Scientist: The target is precorrin-2 dehydrogenase from Bacillaceae, or possibly one domain of it: MNSHLPMMVEWKGRRVVVAGGGRVALKRVKTLMTCRAEIIVVSPSLHPELSLLEKSGEITCYRRTFTSSDSKGTDLLIIATSDQKENDRIAALSERIPLINRVDGGSGGNVHFPGFLKRGRLTISVSTDGASPMLASKLKQRLESEYGEGYGEYVDFLHHCRTLLKESSMNKETQHDFLREILKEDYHDTEAQKRVLDDIHSYRKGGGTCQD

The starting design is a 94-residue minibinder: DDDEDKDIDVEALIKIFVILVKIEQNGTNIKQKLARAKRIVRQLKNEEIREKVMELVEEIMEANDDSGDVDDNDELIEKVKDVIVELVQKLEKK

Folding the sequences together gives this model.
């Protein structure tokens, strides 16, 4: 039995503080950029890529050590310095923050980042709860191979189909049957996708005939 | 004017860098993102930098069109990101 629960959290507009400026902090920042959080990095020194992300406006950086003022209004803290004593100090200052990830695995953390892959709207995450990081990595790698870079466009196509069918004159049962058939046909070809969307558009105008 | 051209080039290189990071994070609109990167490359004032970065972006575009070479695509993107970091650092040293 474990006490962890997988969740999809809406991070848009929420404040995330990353304490640390090395490659570990950089990896976490890149992950966070997918969710439109307000990302703040606090570290005396910054990896060059973090400096570029700051200049681009993607993140805010403070070139100093973490202080208790950095806890105010923070929804998620990521403790990612290379110094375990500094990480302990930061955790002690951060008791009011509801979600804390300690990359070094020390006490005070209550959030873990599983390995995950993202293909547009599709997210797949793998966790063995620490039992075998090697197995989790192997499974993630297999999923990355099976659901390659173009799969996000396929999932977007499925979303467009669903949206258009909801706006059509079809009843709910017919919409469901149509979506089931689209999924069975596994339309990964761009031309086939366009044809399916065009067919659904004919139903939106109220005059079309479903070919299936 | 030289300082103004360097500032323009630094800003453009950073935009290209962010596009490449976002391609690594998300598997959608890769062709559109690469096309936008190419348009930004054309805005670079330094001719040598523009030619070098254009070649690198075009290599990524070609690799992306060839679905049989996924591993090379990731490696190319990392190489281009490293080049961009170096170019920004050189331009900021004056």
């Amino acid at each position: 039995m474990n006490s962890h629960l997988p969740m999809m959290v809406e991070w848009k507009g929420r404040r995330v503080v990353v304490a640390g400026g090395g490659r570990v902090a950089l990896k976490r920042v890149k992950t966070l950029m997918t969710c439109r959080a307000e990302i703040i990095v606090v570290s005396p020194s910054l990896h060059p890529e973090l400096s570029l992300l700051e200049k681009s406006g993607e993140i805010t950086c403070y070139r100093r050590t973490f202080t208790s003022s950095d806890s105010k209004g923070t929804d998620l803290l990521i403790i990612a310095t290379s110094d375990q004593k500094e990480n302990d100090r930061i955790a002690a200052l951060s008791e009011r923050i509801p979600l804390i990830n300690r990359v070094d695995g020390g006490s005070g953390g209550n959030v873990h980042f599983p390995g995950f892959l993202k293909r547009g709207r599709l997210t797949i995450s793998v966790s063995t709860d620490g039992a075998s990081p090697m197995l989790a990595s192997k499974l993630k790698q297999r999923l990355e191979s099976e659901y390659g870079e173009g799969y996000g466009e396929y999932v977007d196509f499925l979303h467009h189909c669903r949206t258009l069918l909801k706006e059509s004159s079809m009843n709910k049962e017919t919409q469901h049957d149509f979506l089931r058939e689209i999924l069975k046909e596994d339309y990964h070809d761009t031309e086939a996708q366009k044809r399916v969307l065009d067919d659904i558009h004919s139903y939106r105008k109220g005059g079309g005939t479903c070919q299936d | 004017d030289d300082d103004e051209d360097k500032d323009i080039d630094v800003e453009a290189l950073i935009k290209i860098f962010v596009i490449l990071v976002k391609i690594e994070q998300n598997g959608t609109n890769i062709k559109q993102k690469l096309a936008r990167a190419k348009r930004i490359v054309r805005q670079l004032k330094n001719e040598e930098i523009r030619e070098k970065v254009m070649e690198l972006v075009e290599e990524i575009m070609e690799a992306n069109d060839d679905s049989g070479d996924v591993d090379d695509n990731d490696e190319l993107i990392e190489k281009v990101k490293d080049v961009i970091v170096e170019l920004v650092q050189k331009l900021e040293k004056k």

How does it sit on the target?

Colleague: All the structures and binding changes here are computed predictions, not measurements. The binder uses mainly helices 1 and 4. On helix 1, I14 rests against the target's K55 and S56, F17 against E49, L52 and L53, V18 against E58, V21 against M33, and Q25 against K30 and T34. Binder K22 forms a salt bridge with target E58, while N26 and T28 reach target G120. On helix 4, V85 and V88 meet target L52, and E92 pairs with target K55.

Scientist: Binder K81 sits near another positive residue, the target's K30. What does K81E do?

Colleague: Computed binding drops sharply, and the variant has no reliable docked position. Target E49 is also nearby, so an acid may introduce a worse repulsion than the one it relieves. The starting design remains our template, the best so far.

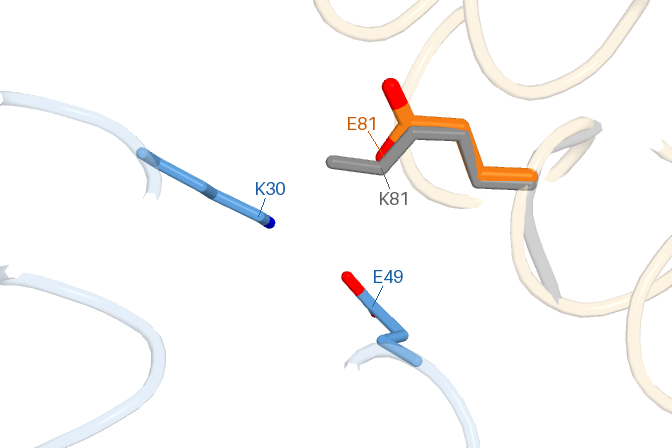
Binder mutation K81E is overlaid on the earlier pose, with the old side chain gray, the new one orange, and target K30 and E49 blue. Dashes in these pictures mark polar contacts in a single prediction; a bond that most other predictions lack is treated as absent in the text.

Scientist: What about V21A, at the helix 1 valine touching target M33?

Colleague: It ranks far lower and is dropped. No convincing complex emerges, perhaps because alanine is too small to maintain that hydrophobic contact.

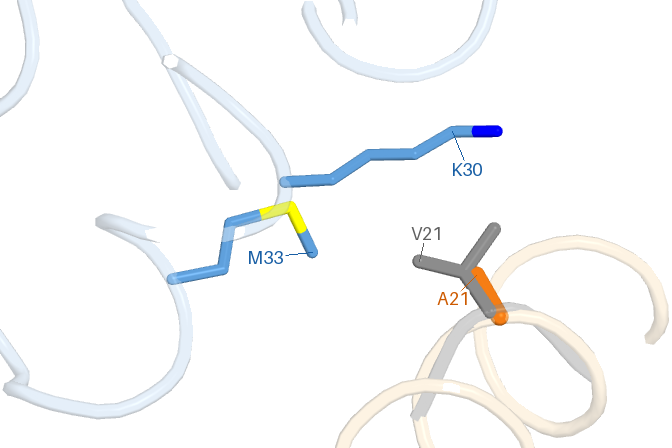
V21A is laid onto the earlier pose beside target K30 and M33.

Scientist: Suppose V18Y, Q25S and N73W come together. V18 touches target E58, Q25 touches target K30 and T34, and N73 on helix 4 has no stable partner.

Colleague: The combination is predicted to weaken binding greatly, so the template stays. The binder's placement becomes uncertain. Tyrosine might crowd the interface, or serine might fall short, but no single mutation can be blamed.

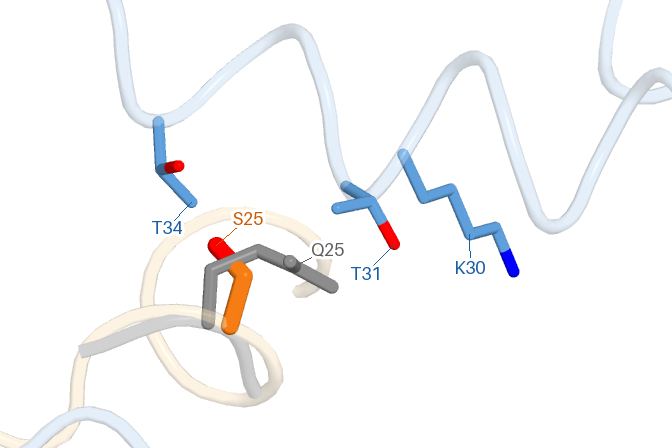
Q25S is superimposed on the earlier pose with target K30, T31 and T34.

Scientist: V70, on helix 4, also lacks a lasting target contact. How does V70D fare?

Colleague: It ranks higher and becomes the template. The aspartate has no consistent partner at this stage, and binder T28 loses its contact with target G152, so the contacts don't explain the gain.

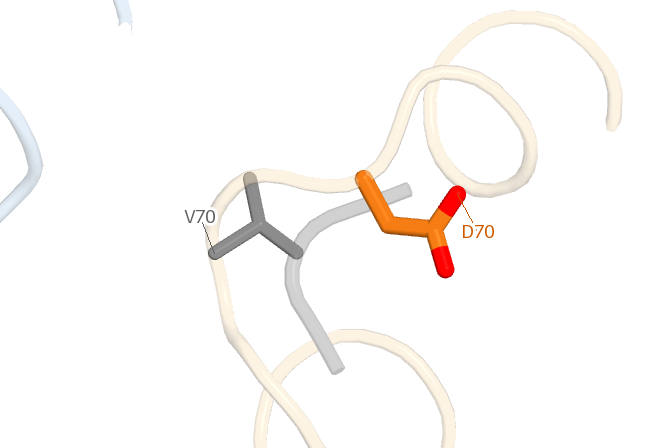
V70D is shown with no target residue near enough to draw.

Scientist: In this template, binder V21 touches both K30 and M33 of the target. What does V21A do here?

Colleague: Computed binding again falls steeply, and valine stays. The variant cannot be placed with confidence. The same result in two backgrounds suggests that this spot needs more nonpolar bulk than alanine offers.

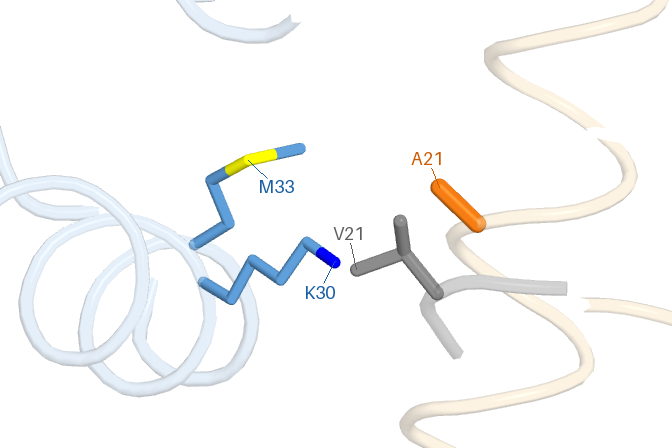
V21A appears with target K30 and M33.

Scientist: And E59K, on helix 3, where the glutamate makes no regular contact with the target?

Colleague: That is predicted to strengthen binding, and it carries forward. Lysine makes no regular contact either. The shift in overall charge could matter, but the interface offers no direct explanation.

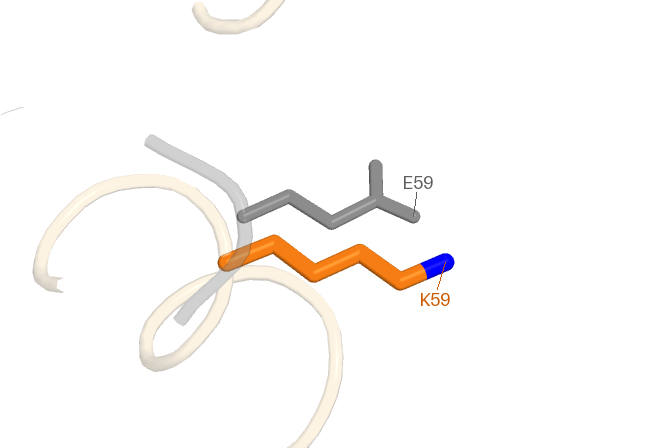
E59K is shown without any target residue in drawing range.

Scientist: What happens with N26Q, T28Y and K81R together? In the template, N26 grazes target G120, loop residue T28 brushes target R119, G120 and E149, and K81 is still near target K30.

Colleague: The variant ranks higher, and all three join the template. Q26 lightly touches target K118, R119 and G120. Y28 lies against target G120 and G152, whose lack of side chains may leave room for a ring. R81 remains near target K30 but forms a salt bridge with E49, and binder E78 no longer sits close to that acid. Both packing and charge pairing could help, though their effects aren't separated.

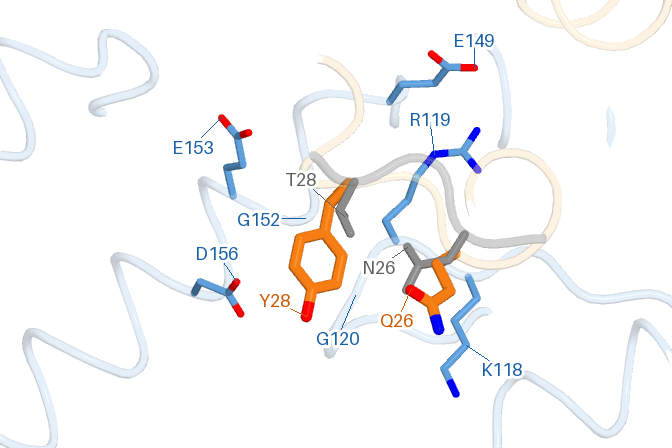
T28Y and N26Q are shown with target K118, R119, G120, E149, G152, E153 and D156.

Scientist: On helix 1, I14 leans on target K55 and S56. What about I14L?

Colleague: Computed binding is about the same, so I14 stays. Leucine keeps both contacts and adds target L52, while binder R81 gains packing against target E49. Either hydrophobic isomer seems adequate.

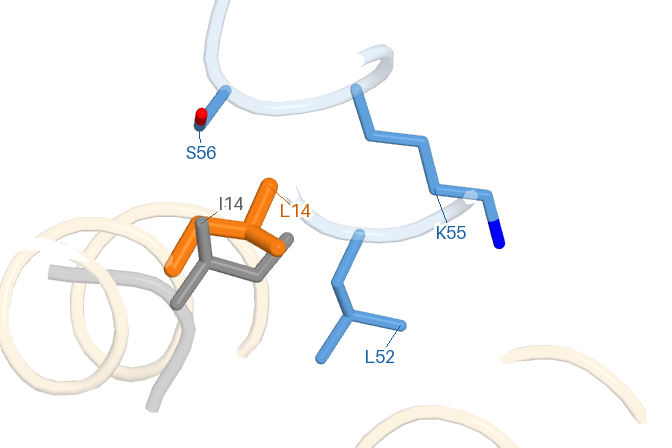
I14L is shown beside target L52, K55 and S56.

Scientist: I30, on helix 2, rests against target E149. How does I30T compare?

Colleague: It ranks about level and isn't adopted. Threonine hydrogen-bonds to E149 through both backbone and side chain. Those bonds may only offset the lost packing and the cost of shedding water.

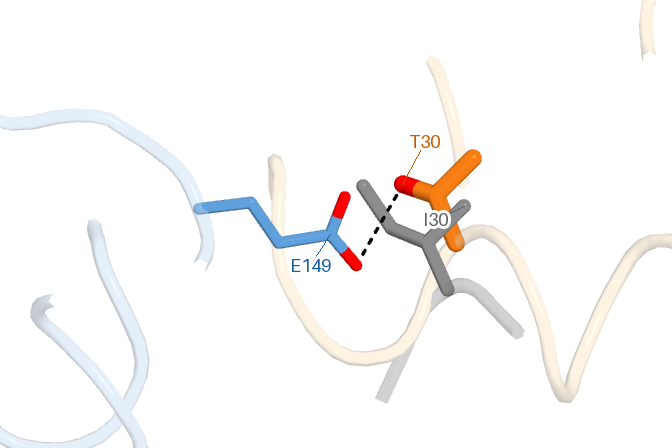
I30T is shown next to target E149.

Scientist: What does V18L do, given that this helix 1 valine contacts target E58?

Colleague: It is predicted to weaken binding, and V18 remains. Leucine touches target S56 as well as E58, and binder V85 gains target P48. However, binder V21 loses target M33, I30 loses target E149, and K22 loses its salt bridge to E58. The longer side chain probably nudges the binder out of its fit.

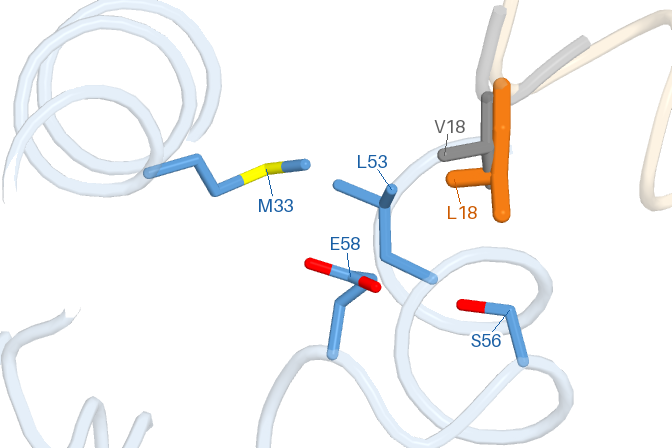
V18L is shown among target M33, L53, S56 and E58.

Scientist: D71 on helix 4 lies near another acid, target E144. What comes of D71T?

Colleague: Computed binding hardly moves, leaving the template as it is. Threonine has no persistent target contact. Elsewhere, binder G27 gains a backbone-to-backbone hydrogen bond with target K118, and Y28 reaches target E153. The original repulsion may cost little.

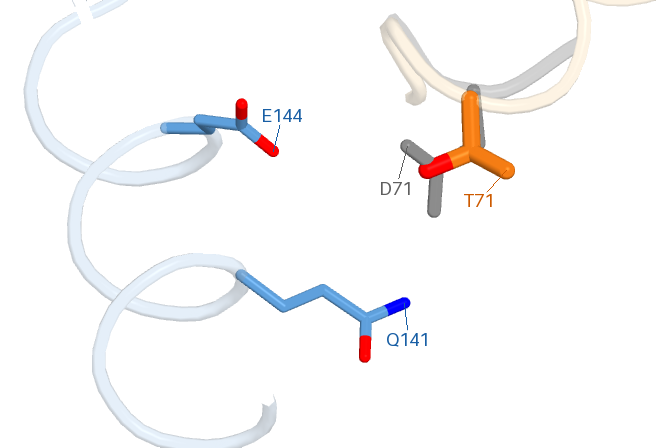
D71T is shown with target Q141 and E144.

Scientist: Binder R81 pairs with target E49 while sitting near target K30. What about R81D?

Colleague: It ranks far lower, with no dependable pose, so arginine stays. Both acids fare badly here, whereas lysine and arginine are accommodated. That suggests target E49 matters more to this position than K30 does.

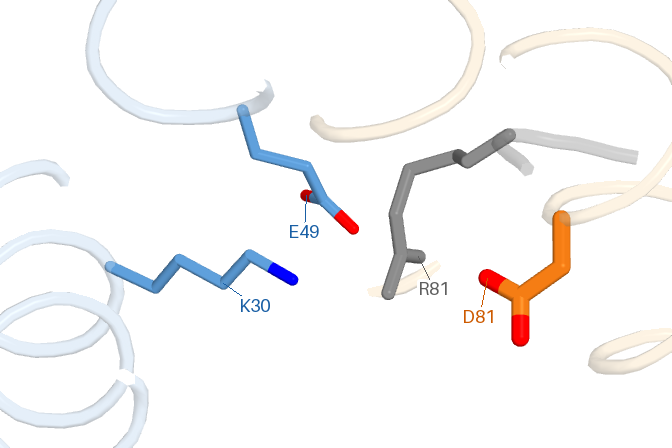
R81D is overlaid on the earlier pose near target K30 and E49.

Scientist: Q26 on helix 1 skims target K118, R119 and G120. Does Q26E change anything?

Colleague: Predicted binding is essentially unchanged, and the mutation isn't kept. Glutamate only grazes target T34. A salt bridge that binder D70 by now makes with target R119 disappears, so that pair may not be essential.

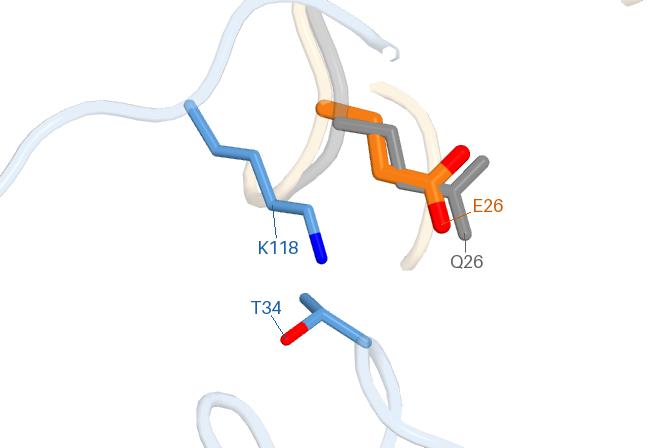
Q26E appears alongside target T34 and K118.

Scientist: And Q26M, replacing that same lightly touching glutamine?

Colleague: It ranks alongside the template, which keeps Q26. Methionine brushes target T34, K118 and R119. This position seems too loosely engaged to distinguish these side chains.

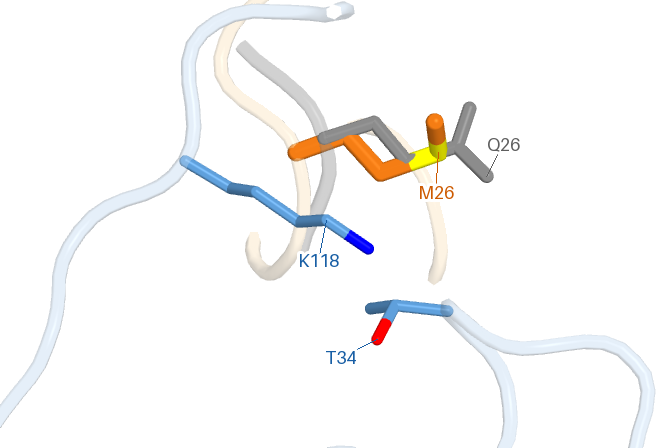
Q26M is shown near target T34 and K118.

Scientist: Q89 on helix 4 just reaches target P48. What does Q89I do?

Colleague: Computed binding holds steady, and glutamine stays. Isoleucine makes no sustained contact, suggesting that the touch on P48 contributes little.

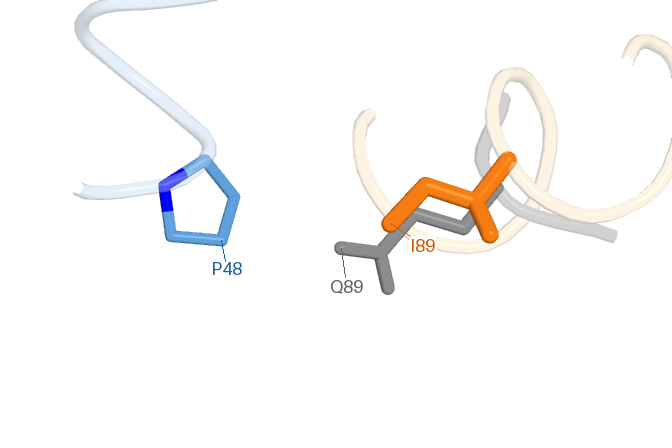
Q89I is shown with target P48.

Scientist: Which design is best overall?

Colleague: The one carrying N26Q, T28Y, E59K, V70D and K81R. It ranks far higher than the start and has a confidently predicted interface. Its sequence is: DDDEDKDIDVEALIKIFVILVKIEQQGYNIKQKLARAKRIVRQLKNEEIREKVMELVEKIMEANDDSGDDDDNDELIEKVRDVIVELVQKLEKK

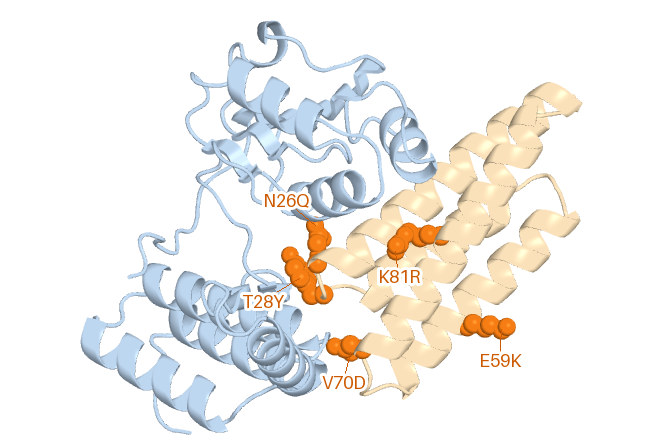
The final complex shows the target in pale blue, the binder in pale orange, and the side chains that differ from the start as orange spheres.

Scientist: So what does this target want from a binder?

Colleague: The predictions favor a hydrophobic face on helices 1 and 4. Binder F17, V85 and V88 gather around target L52, flanked by salt bridges from K22 to target E58 and from E92 to target K55, although no variant tests those positions. Position 14 accepts isoleucine or leucine, while 18 and 21 favor valine among the residues tried.

They also favor a positive side chain at binder position 81, near target E49, along with D70 and K59, whose benefits are less clearly explained. Y28 against target G120 and G152 is plausible, but supported only as part of a combination. Positions 26, 30, 71 and 89 tolerate the substitutions tried. To preserve predicted binding, avoid an acid at 81, shrinking V21 or enlarging V18.